# Shaping a minibinder for an archaeal archease protein

The target is an archease domain-containing protein from Archaea.

Target sequence: MSAWTRPTTADIGLRVFSSSLDNLFCETTTGMQNLLMTKDSKVNINSIIRHSSQWNVSLRKNGTSDYEILLVKWLEEVLYRNEVHEEFLCELQIMIFDDDEYLNCNAQVDWVDSKLVEKGVEIKAVTSHELIIEQLKENQELGSKWEEVPSFVGPGWYCDIVFDI

Starting binder sequence: SREEQRRQARREMGAGLRQMSEAKRRRFVKNKFGADAPAFDDVDPSDPDAVLERIMERLAGYDPLFALQFAAQIAAVVLA

Predicted starting complex, target first:
Amino acid sequence: MSAWTRPTTADIGLRVFSSSLDNLFCETTTGMQNLLMTKDSKVNINSIIRHSSQWNVSLRKNGTSDYEILLVKWLEEVLYRNEVHEEFLCELQIMIFDDDEYLNCNAQVDWVDSKLVEKGVEIKAVTSHELIIEQLKENQELGSKWEEVPSFVGPGWYCDIVFDI
Amino acid sequence: SREEQRRQARREMGAGLRQMSEAKRRRFVKNKFGADAPAFDDVDPSDPDAVLERIMERLAGYDPLFALQFAAQIAAVVLA
């Protein structure tokens, strides 16, 4: 026998468009959290008691601003908080600070007890493969490769991201 | 209160921005607002009150703790 069935992991992707980088991070985060929840949980989560925290990640710059790496680091923190601390993020505000030495993603987060959230999907990893964050100029068009995803027209920011589930 | 925190942060930011040299204010506006740098292209960094008002516009709708974070960053630049 010289052939084996290889494991198949369903990948799931998002395309996100927003008017600012801060909101792009917020919308990508809520998009990821929505992938985890069942339909019933998305409705019921609004009646669960919320807690507030500050969650922060930092990335030391190597001569350039790498917002893709910062986003991965942030989304990994969100997954870590859910998996290890049972803190399921449901709402957030993000401000990104970009100085000479660091990129910082500072978040004010509302979270709920993860045990009270029914999940239909597990995200094993945030991938950097095919991850794009780019700014669209005024009147620049971003066409869709997928029937279910609309086209967008700048100005704004977009993100393409793939999760390993 | 949240309103008091916002007023306090605004006063501290204003005082700190006035203490900065124009060169430090130019670097602060560029370096601290990387992704939003185009939003500050029309702000005169020689006018610290104009810089403050643009920061307060960016903070609209944000939790007041973000204003405190800005105030702390400005203070760090003044002390450096």

Every structure and outcome here is a computer prediction, and none comes from measuring binding.

## Lys32Leu

What happens when the binder's Lys32, in helix 2, becomes leucine? The mutant ranks better than the starting design. Lysine makes a salt bridge with target Asp99 and a backbone hydrogen bond with target Asp98, whereas leucine only grazes target Met95.

The benefit may come from adjustments elsewhere. Binder Asp36 now rests against target Ser20 and hydrogen-bonds to Trp157, and binder Gln69 bonds to target Gln54, although binder Asn31 and Ala35 lose some packing. This mutant becomes the parent, the best design so far, on which the next replacement is made.

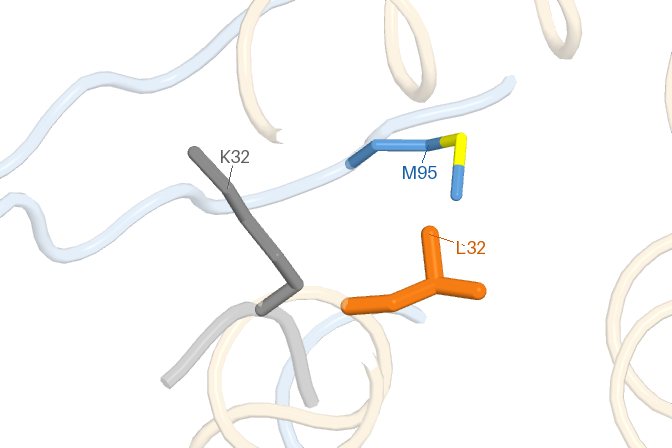
Lys32Leu near target Met95, with the old binder laid onto the new pose and the old side chain in gray, the new one in orange and target residues in blue. These views use one predicted model apiece and draw its polar contacts as dashes; the text goes by what most predictions agree on, which may be fewer bonds.

## Tyr62Ile

Can isoleucine stand in for Tyr62, in the binder's loop before helix 5? Predicted binding is reduced, so tyrosine stays. Tyr62 lies against target Gln93 and Met95 and hydrogen-bonds to the backbone of Ile94. Isoleucine keeps only the Gln93 contact, probably because it is shorter and has no polar group to offer the target's strand.

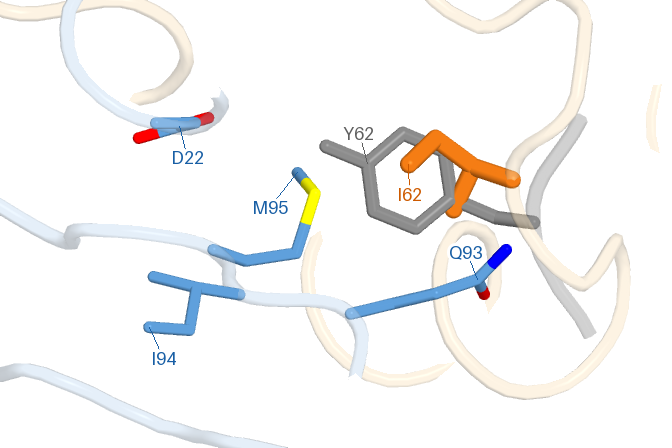
Tyr62Ile with target Asp22, Gln93, Ile94 and Met95.

## Phe66Met

How does methionine fare in place of Phe66, in binder helix 5? The mutant ranks far worse and is dropped. The phenylalanine ring covers target Gln93, Met95, Asn106, Ala107 and Gln108. Methionine misses Gln93 and Ala107, and binder Phe70 and Ile74 also lose packing, despite new hydrogen bonds elsewhere. A broad, rigid ring seems to suit these strands better than a thin, flexible chain.

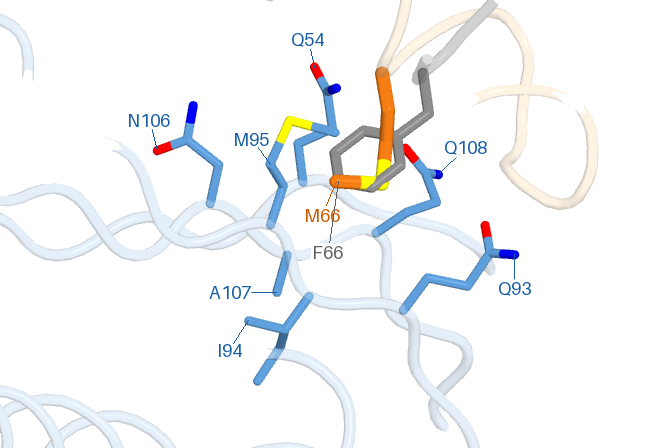
Phe66Met with target Gln54, Gln93, Ile94, Met95, Asn106, Ala107 and Gln108.

## Asp63Ser

What does serine do at the binder's loop residue Asp63? It brings a large predicted loss, and the parent stands. Asp63 makes a backbone hydrogen bond to target Gln93, while the mutant has no reliable placement on the target. Serine could make the same backbone bond, so that contact does not explain the result. Aspartate often caps the start of a helix, and here it may steady the entry to helix 5.

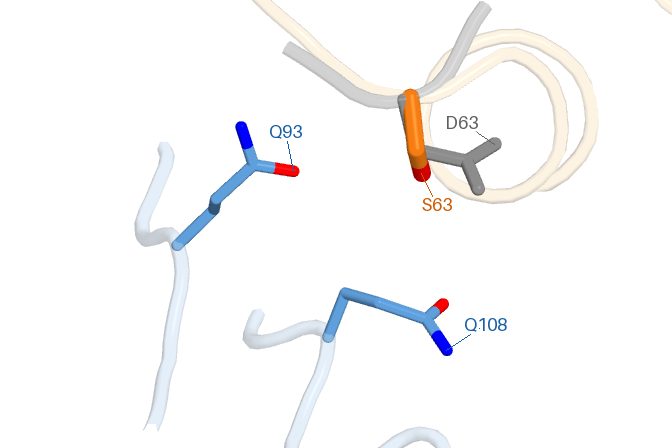
Asp63Ser with target Gln93 and Gln108.

## Asp36Leu and Gly61Tyr

What follows when the binder takes leucine at Asp36, in helix 3, and tyrosine at Gly61, in the loop after helix 4? The pair is predicted to be very harmful, and neither is kept. In the parent, Asp36 touches target Ser20 and hydrogen-bonds to Trp157, while the Gly61 backbone bonds to target Gln93. The mutant's position on the target is uncertain. Leucine's side chain cannot accept a hydrogen bond, and tyrosine may strain a turn suited to glycine, but their effects cannot be separated.

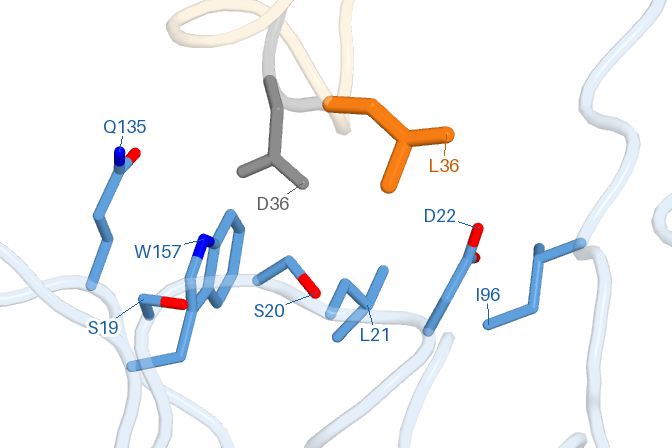
Asp36Leu with target Ser19, Ser20, Leu21, Asp22, Ile96, Gln135 and Trp157.

## Asp36Gln and Tyr62Trp

How about glutamine at binder position 36 together with tryptophan at 62? This mutant ranks far below the parent and is set aside. No dependable binding arrangement emerges to compare with the bonds from Asp36 to target Trp157 and from Tyr62 to target Ile94. Glutamine is longer than aspartate and uncharged, while tryptophan is bulkier than tyrosine and lacks its hydroxyl. Either or both could be responsible.

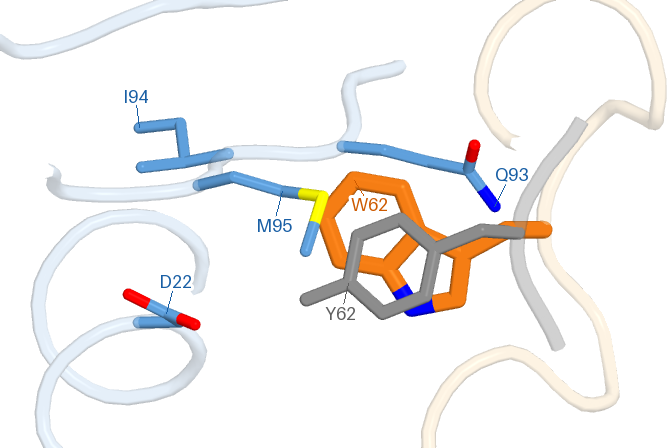
Tyr62Trp with target Asp22, Gln93, Ile94 and Met95, the mutant laid onto the parent's pose.

## Pro45Phe

What comes of replacing the binder's loop residue Pro45 with phenylalanine? The modelled interaction gets much stronger, making this the new parent. Neither residue touches the target consistently, so the effect is presumably indirect, perhaps through the binder's own packing.

Binder Asn31 gains a backbone hydrogen bond with target Asp98, binder Asp63 bonds to target Gln108, and binder Phe70 meets target Asn106. Meanwhile, binder Phe66 and Gln73 lose contacts with Asn106, and the salt bridge from binder Arg58 to target Asp22 disappears.

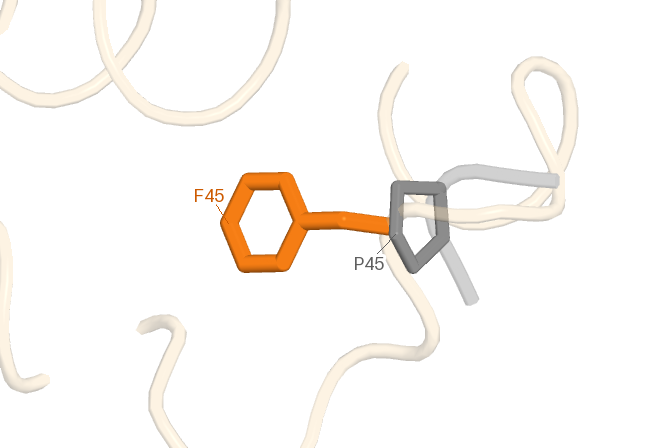
Pro45Phe, with no target residue close enough to be drawn.

## Asp36Glu

What if binder Asp36 becomes glutamate, with the same charge on a longer chain? Predicted binding is sharply reduced, and aspartate remains. In this parent, Asp36 hydrogen-bonds to target Trp157 and to the backbone of Leu21. Glutamate keeps the Trp157 bond and touches Ser20, but gives up the Leu21 bond, and binder Leu59 leaves target Met95. Charge alone is evidently insufficient, and the site appears to favor aspartate's short reach.

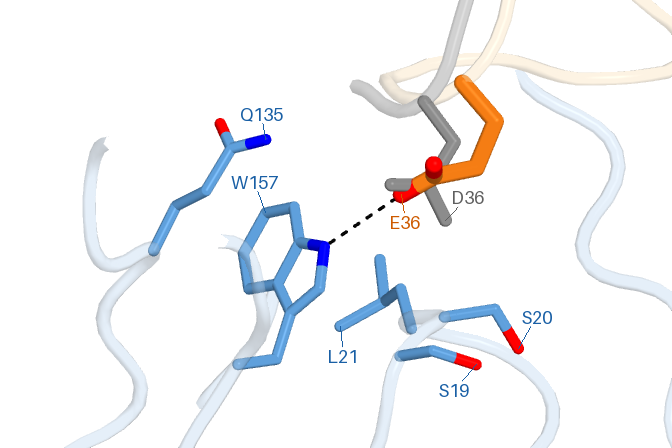
Asp36Glu with target Ser19, Ser20, Leu21, Gln135 and Trp157.

## Ala35Pro

How does proline affect the binder's loop at Ala35? The result is a predicted gain, and it is carried forward. Alanine sits against target Tyr67 and Trp157 and makes a backbone hydrogen bond to Tyr67. Proline loses that bond but keeps the packing and adds target Leu21. Its ring plausibly fills this hydrophobic patch while stiffening the loop. Binder Asp36 also gains packing on Trp157 and binder Phe66 returns to target Asn106, though binder Asn31, Leu59 and Phe70 give up some contact.

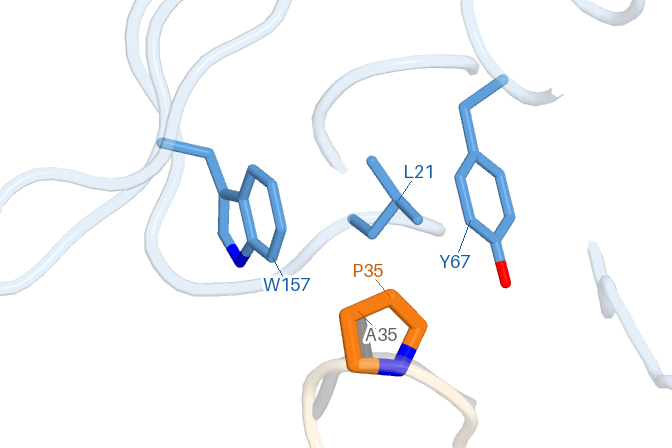
Ala35Pro with target Leu21, Tyr67 and Trp157.

## Phe70Ile and Ala71Phe

What happens in binder helix 5 when Phe70 becomes isoleucine and Ala71 becomes phenylalanine? Together they are predicted to be helpful, and both enter the parent. Ile70 meets target Met95, Phe97 and Asn106, just as phenylalanine does, while position 71 has no lasting target contact in either form. Binder Leu59 regains target Met95. The helix may sit better within the binder, but neither replacement can be credited alone.

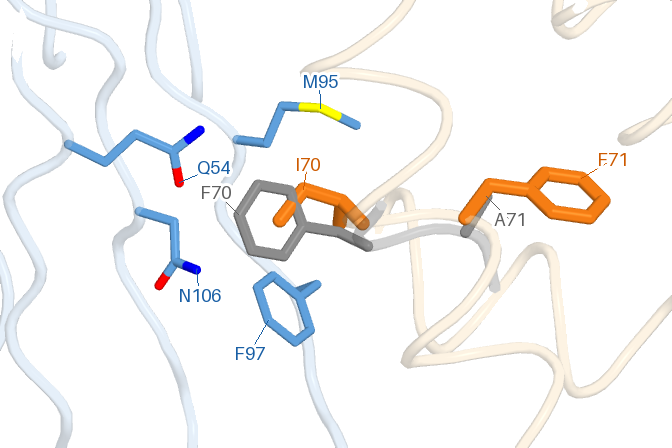
Phe70Ile and Ala71Phe with target Gln54, Met95, Phe97 and Asn106.

## Gly14Ala

Does alanine in place of Gly14, in binder helix 1, make a difference? Predicted binding is essentially unchanged, so the parent keeps glycine. Neither residue makes sustained contact with the target. Alanine generally favors helices more than glycine does, but no benefit shows here.

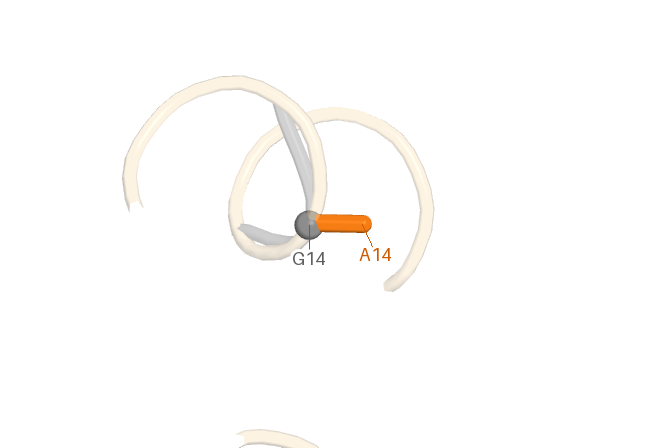
Gly14Ala, with no target residue close enough to be drawn.

## Ile74Thr

What is the effect of threonine at Ile74, in binder helix 5? It is predicted to be harmless, but offers no gain and is not adopted. Isoleucine leans on target Phe97, which the smaller, more polar threonine only brushes. That contact seems to contribute little.

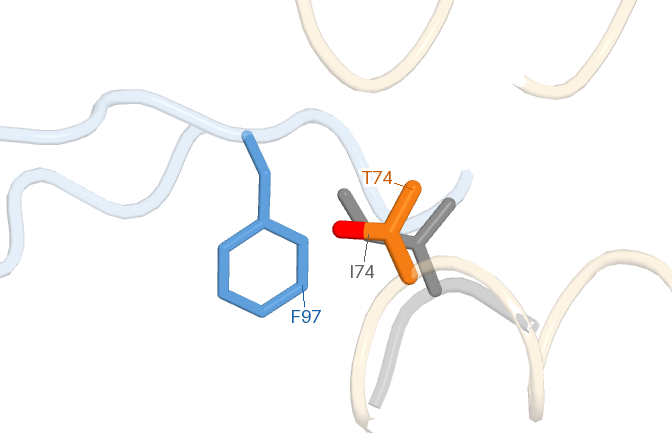
Ile74Thr with target Phe97.

## Phe66Val

How does valine compare with the binder's Phe66? The modelled interaction gets weaker, and phenylalanine stays. In this parent the ring spans target Gln54, Gln93, Met95, Asn106, Ala107 and Gln108, while valine reaches only Gln54. Binder Asp63 loses its hold on target Gln108 and binder Gln69 its bond to Gln54, although binder Gln73 gains one to target Asp99.

As with methionine, reduced coverage is the likely cause. Valine's penalty is milder, but the parents differ, so the two cannot be compared directly.

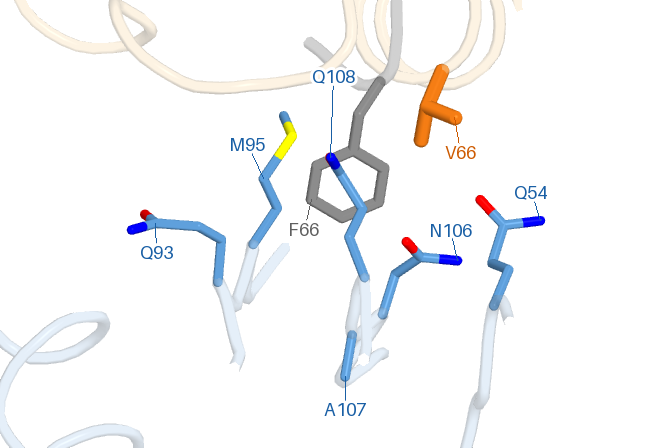
Phe66Val with target Gln54, Gln93, Met95, Asn106, Ala107 and Gln108.

## Arg27Tyr

What does tyrosine do in place of Arg27, in binder helix 2? The mutant ranks far worse and is discarded. Arginine forms a salt bridge with target Asp100. Tyrosine finds no stable partner on the target, and the binder docks differently. The positive charge may help orient the binder against this acidic loop.

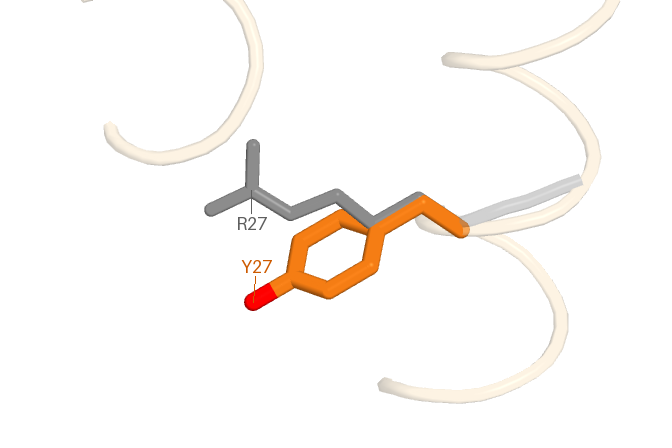
Arg27Tyr, with the old binder laid onto the new pose and no target residue close enough to be drawn.

## Gln73Leu

What changes when Gln73, in binder helix 5, becomes leucine? The ranking stays about the same, and the parent is retained. Glutamine lightly touches target Phe97 and Asn106, while leucine just skims Phe97. Neither makes close contact, which may explain why polarity matters little here.

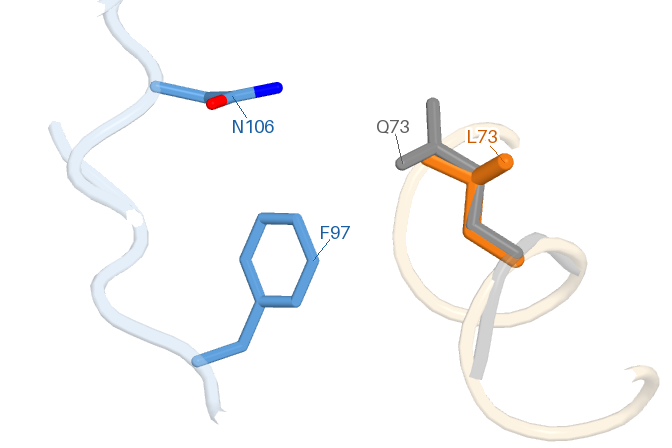
Gln73Leu with target Phe97 and Asn106.

## The final design

The best design carries Lys32Leu, Ala35Pro, Pro45Phe, Phe70Ile and Ala71Phe. It ranks far better than the start, and its interface is predicted with confidence.

Final binder sequence: SREEQRRQARREMGAGLRQMSEAKRRRFVKNLFGPDAPAFDDVDFSDPDAVLERIMERLAGYDPLFALQIFAQIAAVVLA

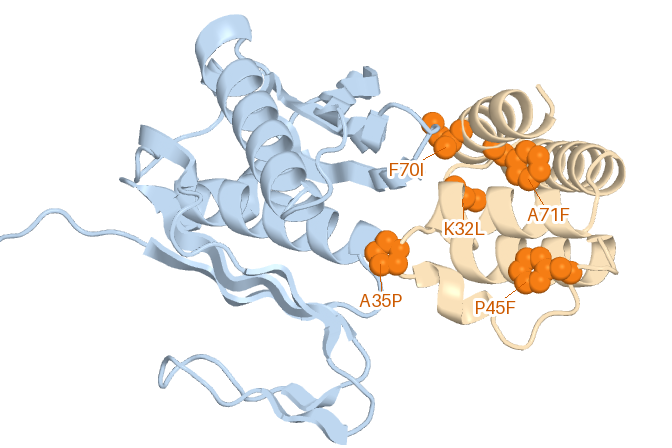
The final complex, with the target in pale blue, the binder in pale orange and side chains that differ from the start as orange spheres.

## What this target wants from a binder

The predictions favor broad coverage of the target's strands around Gln93, Met95 and Gln108. Binder Phe66 supplies a flat ring, Tyr62 combines a ring with a hydrogen bond, and Asp63 adds polar contacts beside the backbone bond from Gly61. Binder Leu59 and Ile70 add hydrophobic packing on target Met95, and position 70 need not be aromatic in the presence of Phe71.

Near target Leu21, Tyr67 and Trp157, the favored binder residues are a rigid Pro35 and a short, hydrogen-bonding Asp36. At the target's acidic loop, a positive Arg27 pairs with Asp100, with binder Asn31 bonding to Asp98 and Asp100. Leu32 and Phe45 are also favored, apparently for indirect reasons.

The predictions argue against giving up the rings at binder positions 62 and 66, lengthening Asp36, shortening Asp63 to serine or trading Arg27 for tyrosine. Positions 14, 73 and 74 tolerate the replacements tried, with no predicted gain.